Editing a nanobody against the UPF0235 protein H0W35_04040

The starting design was a nanobody, modelled with its CDR3 loop lying across a strand and a helix of the UPF0235 protein H0W35_04040 from an Actinomycetes bacterium. Every structure and binding outcome here was computed rather than measured.

Target sequence: MEGPSTRLRLRVSPGAPRSEIVGSHGEAWKVRVAAAPESGKANRAVADLLAATFEIPRARITIVNGKTSRDKTVVVEGLTSEVAGERLSVPAGAR

Starting nanobody: EVQLLESGGGLVQPGGSLRLSCAASGRTFSILSMGWFRQAPGKGREFVATIFWRSGSTYYGDSVKGRFTISRDNSKNTAYLQMNSLRAEDTAVYYCAAQLLKLTGNEVQPEPPYWGQGTQVTVSS

Here is the predicted structure of the unmutated complex.
Amino acid sequence: MEGPSTRLRLRVSPGAPRSEIVGSHGEAWKVRVAAAPESGKANRAVADLLAATFEIPRARITIVNGKTSRDKTVVVEGLTSEVAGERLSVPAGAR
Amino acid sequence: EVQLLESGGGLVQPGGSLRLSCAASGRTFSILSMGWFRQAPGKGREFVATIFWRSGSTYYGDSVKGRFTISRDNSKNTAYLQMNSLRAEDTAVYYCAAQLLKLTGNEVQPEPPYWGQGTQVTVSS
């Protein structure tokens, strides 16, 4: 059991012109992906989007729940929730 | 609480320009994106533009592409919407919106969207 990890809950919509985190869906992130609705392709697109967003290898991103569902839980290894939040955003008043 | 303070807007002739501003302030917060939606009388809300804070990536609704430009100033937590070549159909109340995030244990979650008070834009000959 090494290093920090961070969770994200996602509501994923396939078939978009580009992959992006678009907003909220309850307590989950609403995500659109540029992938066909097949679960394997959507899952790959989710992992690619998050890898690019967090600037990490895709291998550090695991869908731990919802591999065949629009409602997915993803674990990102090697990032604390604080660092993951910084990678998603720009903190106001920080530093 | 976080507040979105909007300014700009007003009455302008067709072909004219306006610049809207939206400043986020309040408690410590983290911005994922900011943007604008608009609503004309009797119509639903229409997406106008969004800018993602970290990357600077921008997105536009089809009806405004090429005429509107969204930008941001990270140091002021402010987004700007430059609206050029305005048309009568751009008449609407423009609402600034922000997607923020929060940390809950080892999870990163969205906050509910924040909305500005709305700014009237009227394009009339």

Numbering runs sequentially along each chain, without an antibody numbering scheme. In CDR3, Asn106 and Val108 paired backbone to backbone with the target's Arg7, and Glu107 formed a salt bridge with its Arg9. The binder's Gln99, Leu101 and Pro110 gathered around the target's Trp29, while Leu103 rested on the helix at target Ser81 and Glu82. Each trial edited the working design, meaning the best binder so far, and was compared with it.

The first trial evaluated Phe52Tyr in CDR2, and this binder was predicted to bind more weakly than the working design. Phe52 had only grazed the target's Glu20 and Ile21. The variant had no reliable pose, leaving the cost of the added hydroxyl unexplained.

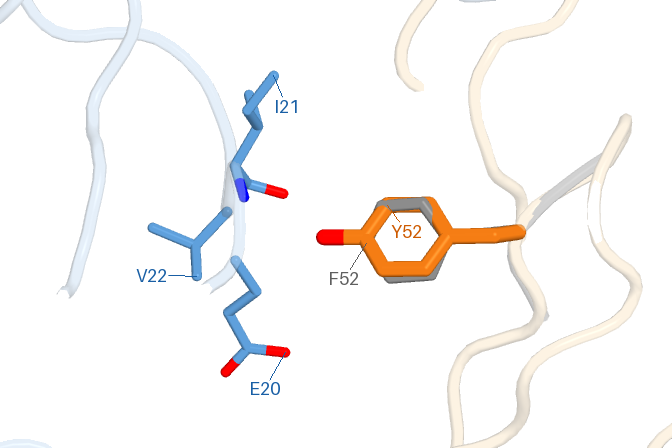
Phe52Tyr overlaid on the earlier pose near target Glu20, Ile21 and Val22, with the old side chain gray, the new one orange and target residues blue. Only one of the repeated predictions is pictured each time, with dashes for its possible hydrogen bonds; the text counts only contacts that most of the models share.

Following Gln99His and Asn106His in CDR3, the complex showed roughly unchanged predicted binding, and neither edit was kept. The pose shifted. His99 gave up glutamine's contacts with target Gly23, Ser24 and Trp29, and Leu103 left target Glu82. His106 kept the pairing with Arg7 and added a backbone hydrogen bond to target Ser81, while the binder's Ser55 bonded to target Glu86. Gains and losses may have cancelled.

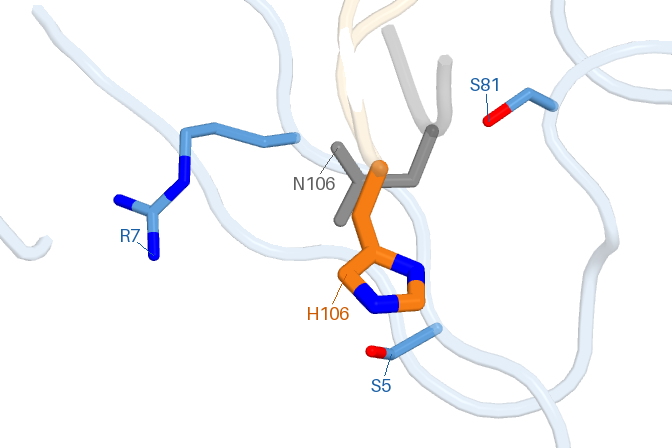
Asn106His with target Ser5, Arg7 and Ser81.

Taken together, Ile31Phe in CDR1 and Leu101Tyr and Gly105Thr in CDR3 were expected to loosen binding. Leu101 had nestled against the target's Trp29, Gly85 and Leu88, whereas tyrosine only brushed Glu82. Position 105 lost its backbone bond to target Ser81, Phe31 found no lasting contact, and Glu107 stopped packing on Arg9. Lost hydrophobic packing is a plausible cause, though no edit was isolated.

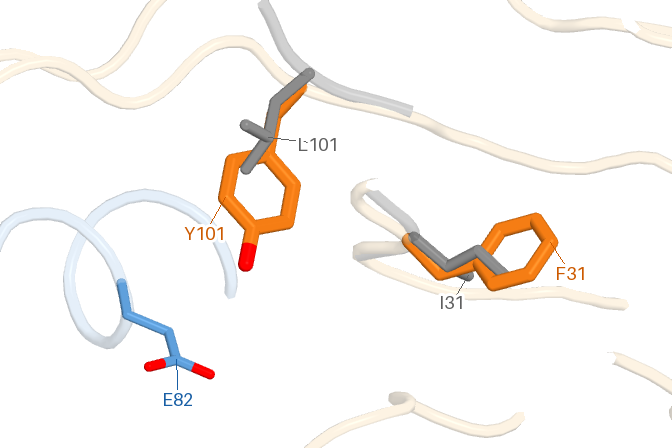
Leu101Tyr and Ile31Phe near target Glu82, with the old binder laid onto the new pose.

Evaluated next, Glu107Ser gave a binder predicted to bind more weakly, with no dependable pose. The glutamate had lain against the target's Arg7 and Arg9, pairing its charge with the latter. Serine is short and neutral, so it probably could not replace that attraction to a positively charged strand.

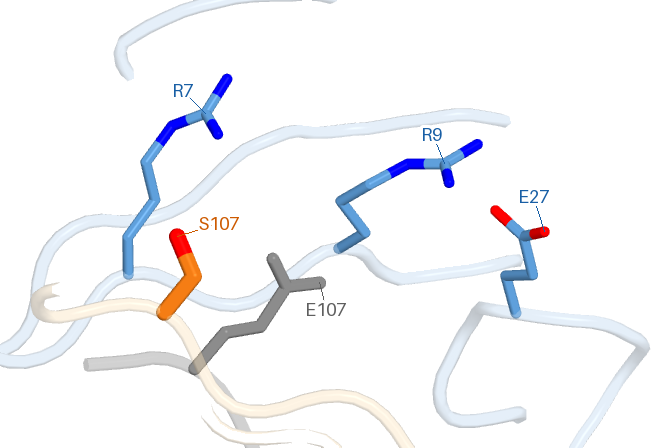
Glu107Ser with target Arg7, Arg9 and Glu27.

After Glu111Asp and Pro113Asp, the complex showed severely impaired predicted binding and could not be placed with confidence. Both CDR3 residues had only skimmed the target's Ser24, so direct contacts explain little. Losing a proline and adding a charge may have changed the loop's shape.

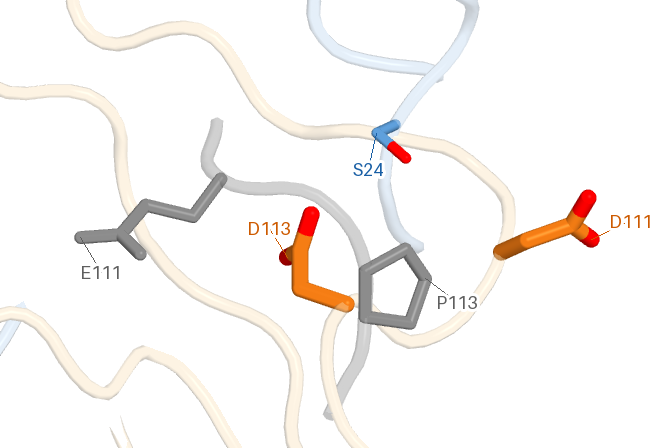
Glu111Asp and Pro113Asp overlaid on the earlier pose beside target Ser24.

The variant combining Thr28Met, Tyr59Arg and Val108Phe was expected to bind far less tightly, and its pose was uncertain. Thr28 in CDR1 had made no steady contact, and Tyr59 in CDR2 had leaned on the target's Arg18. Val108 had bonded through its backbone to target Arg7 and Trp29 while fitting against Ser81, Gly85 and Leu88. A phenyl ring could crowd that spot, although the other edits may have contributed.

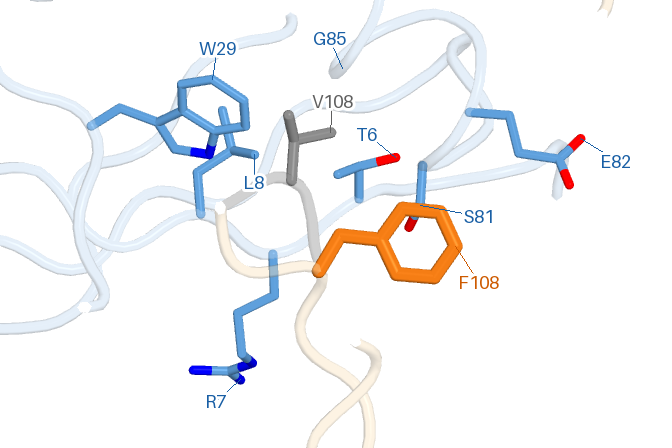
Val108Phe among target Arg7, Leu8, Trp29, Ser81 and Gly85.

Another trial evaluated Asn106Ser, which was predicted to weaken binding. The backbone pairing with the target's Arg7 survived, and the binder's Ser55 even gained a backbone hydrogen bond to target Glu86. The contacts do not account for the decline.

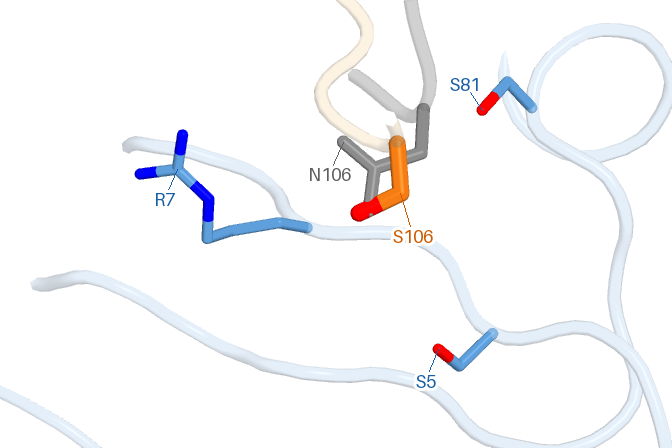
Asn106Ser with target Ser5, Arg7 and Ser81.

Following Leu101Tyr, Leu103Asp and Pro110Met, modelled binding fell sharply and no credible pose remained. All three original CDR3 residues had packed on the target, with Pro110 lying against its Ser24, Glu27, Ala28 and Trp29. An aspartate near target Glu82 might be repelled, but its effect cannot be separated from the rest.

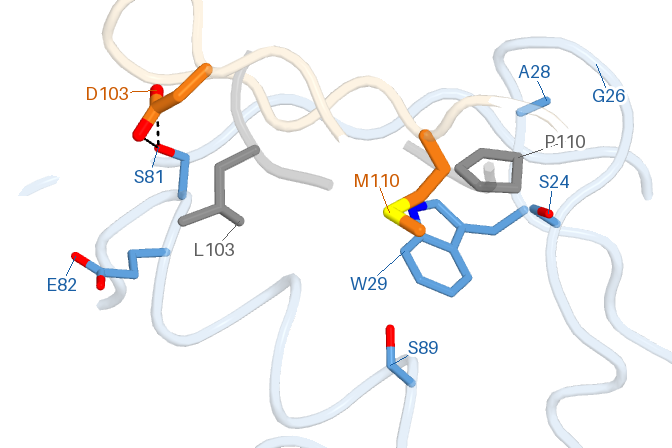
Pro110Met and Leu103Asp with target Ser24, Ala28, Trp29, Ser81 and Glu82.

As a pair, Asn106Leu and Pro110Ile were expected to bind far less tightly, again without a reliable pose. These positions flanked the stretch of CDR3 paired with the target's Arg7. Isoleucine is nonpolar like proline but lacks the ring that constrains the backbone, which may matter here. Leu106 could also have been responsible.

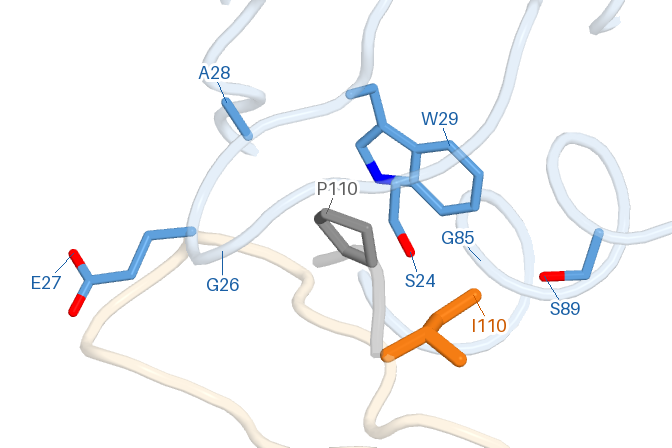
Pro110Ile with target Ser24, Glu27, Ala28 and Trp29.

Evaluated together, Gln99Arg, Leu103Phe and Pro110Leu gave weaker predicted binding and an unresolved pose. Gln99 had hydrogen-bonded to the backbone of target Ser24, Leu103 had rested on the helix, and Pro110 had sat beside target Trp29. Each replacement was larger, so crowding is possible, though its source is unclear.

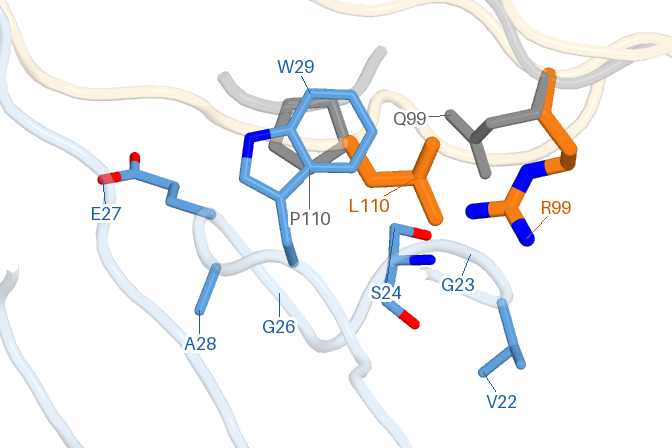
Pro110Leu and Gln99Arg overlaid on the earlier pose near target Gly23, Ser24, Glu27 and Trp29.

Following Tyr59Gln, the complex showed impaired predicted binding. The pose moved, and where tyrosine had packed on the target's Arg18, glutamine just reached its Pro91. The binder's Phe52 also settled on Pro91, while Leu103 lost target Glu82. A flexible amide may be a poor substitute for a broad aromatic face.

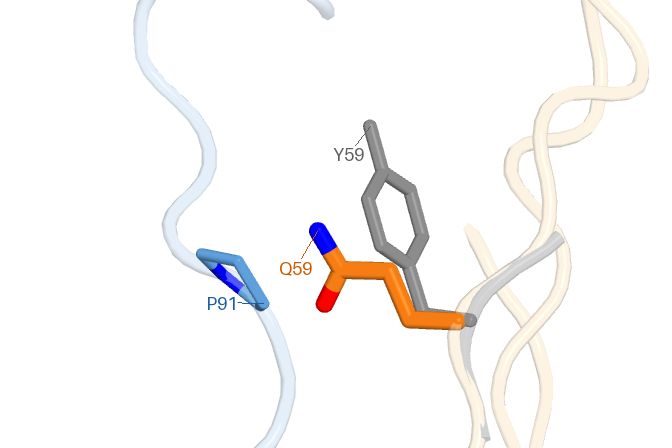
Tyr59Gln near target Pro91, with the old binder laid onto the new pose.

Taken alone, Tyr59Asn was expected to bind less tightly than the working design. The packing on target Arg18 disappeared, and the shorter amide found no lasting partner. Together with the glutamine result, this suggests that the ring's size or packing surface was useful.

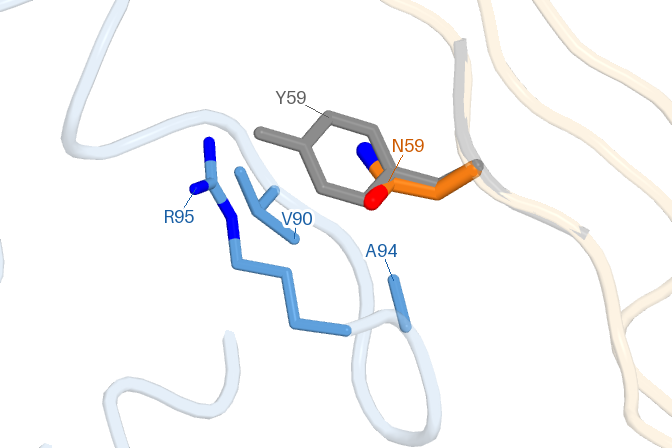
Tyr59Asn near target Val90, Ala94 and Arg95, with the old binder laid onto the new pose.

The next trial evaluated Ser57Arg in CDR2. This binder was predicted to bind far more strongly and became the working design. Serine had made no steady contact, and arginine only lightly touched the target's Glu86, but the pose shifted. The binder's Thr50 now packed on target Pro91, Ser55 hydrogen-bonded to Glu86, and Leu101 took over from Leu103 against Glu82. A long, positive side chain may have drawn CDR2 toward the acidic helix, with the benefit spread across the new arrangement.

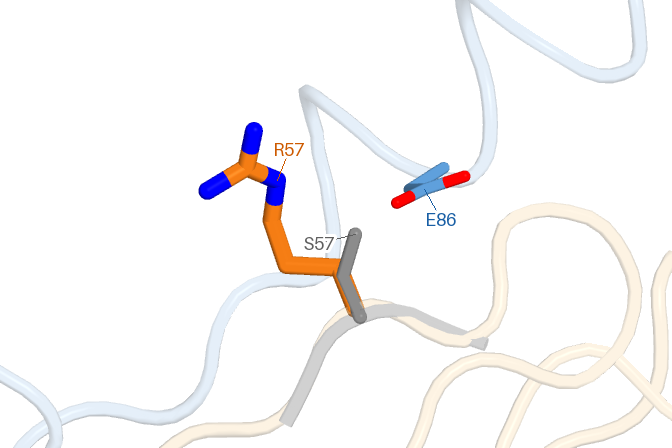
Ser57Arg near target Glu86, with the old binder laid onto the new pose.

Following Leu32Phe in CDR1 and Gly105Pro in CDR3, the complex showed improved predicted binding, and both edits were carried forward. Phe32 kept leucine's contacts with target Gly85 and Glu86 and extended to Glu82. Pro105 grazed target Ser5 and Ser81, where glycine no longer had a steady contact. Arg57 formed a salt bridge with Glu86, and Leu101 moved from Glu82 back to target Trp29 and Gly85, although Asn106 lost its hydrogen bonds to Ser5. Broader coverage of the helix or a stiffer loop could explain the gain.

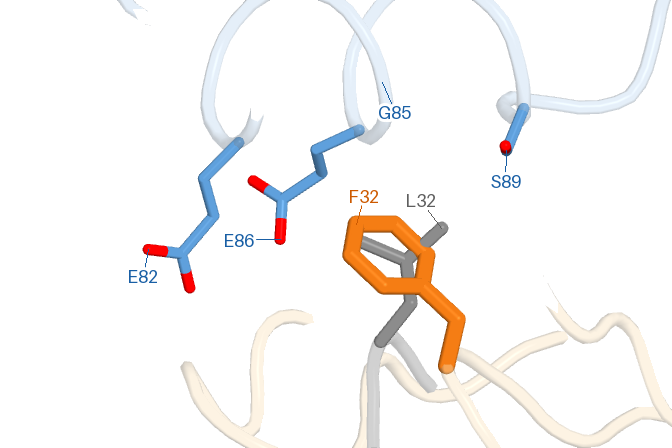
Leu32Phe with target Glu82, Gly85, Glu86 and Ser89.

On its own, Pro110Tyr was expected to bind far less tightly. Tyrosine still packed on the target's Ser24 and Trp29, reached Gly23, and made a backbone hydrogen bond with Glu27. However, the packing on Glu27 and Ala28 was gone, and the binder's Val108 came away from target Gly85. Proline's compact, rigid ring probably helped seat the loop, which fits the declines whenever it was replaced.

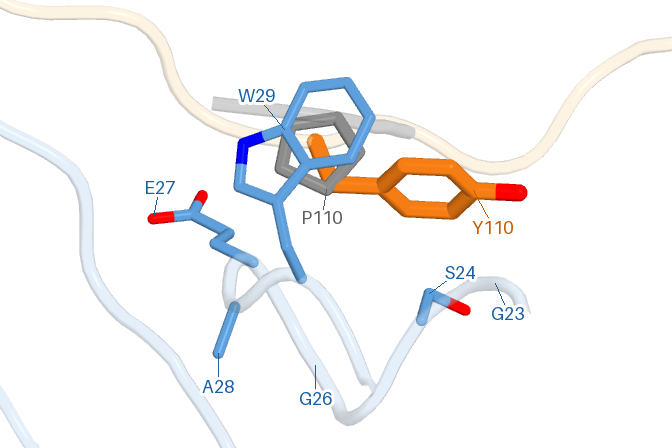
Pro110Tyr with target Gly23, Ser24, Glu27, Ala28 and Trp29.

Evaluated as a set, Ile31Leu, Trp53Leu and Gln99Leu gave stronger predicted binding, and all three joined the working design. Positions 31 in CDR1 and 53 in CDR2 had no steady target contact before or after. Gln99 by now only brushed the target's Ser89, whereas leucine packed against it, and the binder's Val108 gained packing on target Trp29. A snugger nonpolar fit is plausible, but the credit belongs to the set.

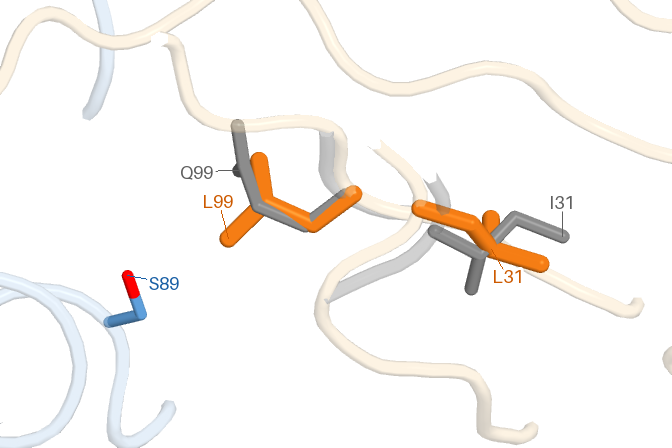
Gln99Leu and Ile31Leu with target Ser89.

After Thr50Asp and Pro110Asp, the complex showed greatly impaired predicted binding and had no trustworthy pose. Thr50 in CDR2 had packed on the target's Pro91, and Pro110 against Trp29 and the residues just before it. Burying a charge at either site would probably be costly, and Asp110 would also lie near the acidic target Glu27.

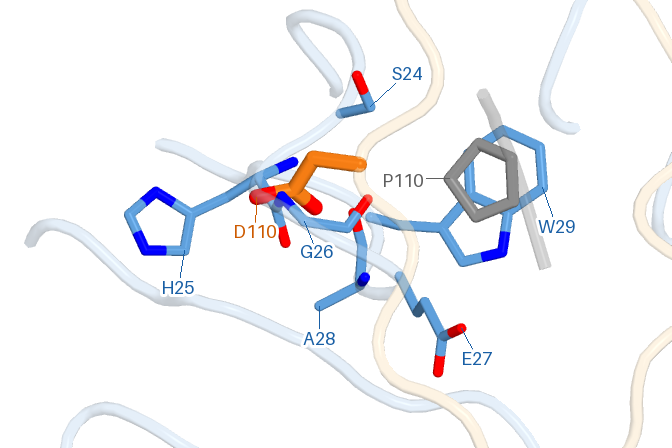
Pro110Asp overlaid on the earlier pose near target Ser24, Glu27, Ala28 and Trp29.

Taken together, Tyr59Met, Leu103Tyr and Val108Leu were expected to bind far less tightly. Tyr59 by now covered the target's Val90, Ala94 and Arg95, and methionine retained only Val90. Tyr103 still packed on target Ser81. Leu108 kept its backbone bonds and Trp29 contact but traded target Gly85 for Leu8 and Ala84. Although Glu107 regained packing on Arg9, the binder's Phe32, Thr50 and Phe52 lost target Glu82, Pro91 and Ser89, respectively. The edits seem to have loosened the fit along the helix and the loop beyond it.

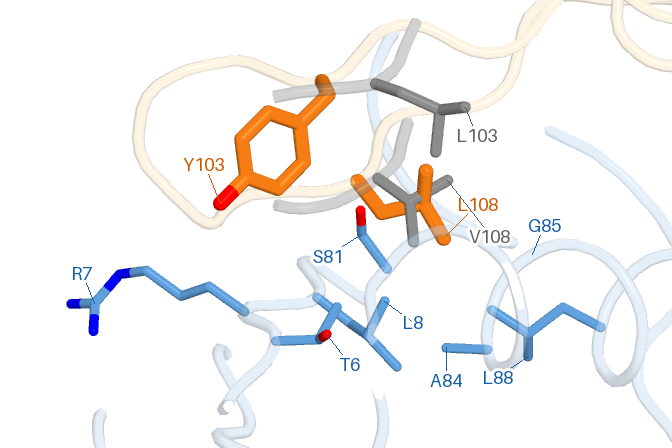
Val108Leu and Leu103Tyr with target Arg7, Leu8, Ser81, Ala84 and Gly85.

The best design overall carried Ile31Leu, Leu32Phe, Trp53Leu, Ser57Arg, Gln99Leu and Gly105Pro. It was predicted to bind far more strongly than the starting nanobody, with a confidently modelled interface.

Final nanobody: EVQLLESGGGLVQPGGSLRLSCAASGRTFSLFSMGWFRQAPGKGREFVATIFLRSGRTYYGDSVKGRFTISRDNSKNTAYLQMNSLRAEDTAVYYCAALLLKLTPNEVQPEPPYWGQGTQVTVSS

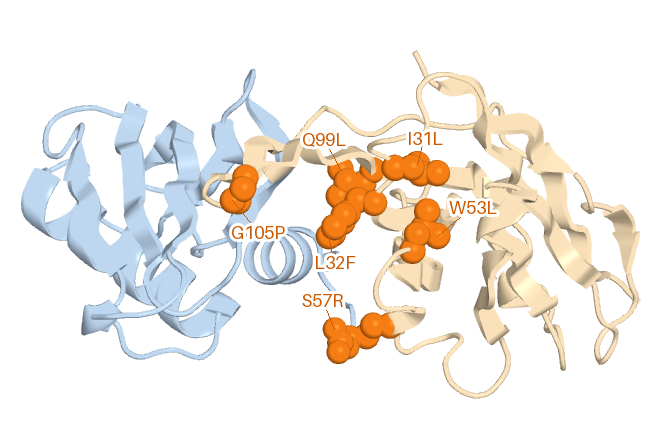
The whole final complex, with the target pale blue, the binder pale orange and side chains that differ from the start as orange spheres.

For this target, the predictions favor a CDR3 that pairs its backbone with target Arg7 through binder positions 106 and 108, with asparagine preferred to serine at 106 and an acidic Glu107 facing target Arg9. Around target Trp29 and Gly85, they favor modestly sized nonpolar side chains: Leu101, Val108 and especially the rigid Pro110.

Along the target's helix, the predictions favor positive charge. Arg57, the only edit shown to help on its own, ended in a salt bridge with target Glu86, supported by a hydrogen bond from Ser55, while the binder's Arg54 paired with target Glu82. Phe32, Phe52, Leu99 and Leu103 supplied packing on the helix. Beyond it, the binder's Thr50 and framework Phe47 met target Pro91, and the aromatic Tyr59 covered target Val90, Ala94 and Arg95.

The predictions argue against replacing Pro110, swapping Glu107 for serine, putting an amide at 59 or adding a hydroxyl to Phe52. On the less certain evidence of combined edits, they also discourage bulkier side chains at 101, 103 and 108, and aspartates at packing sites or at 111 and 113.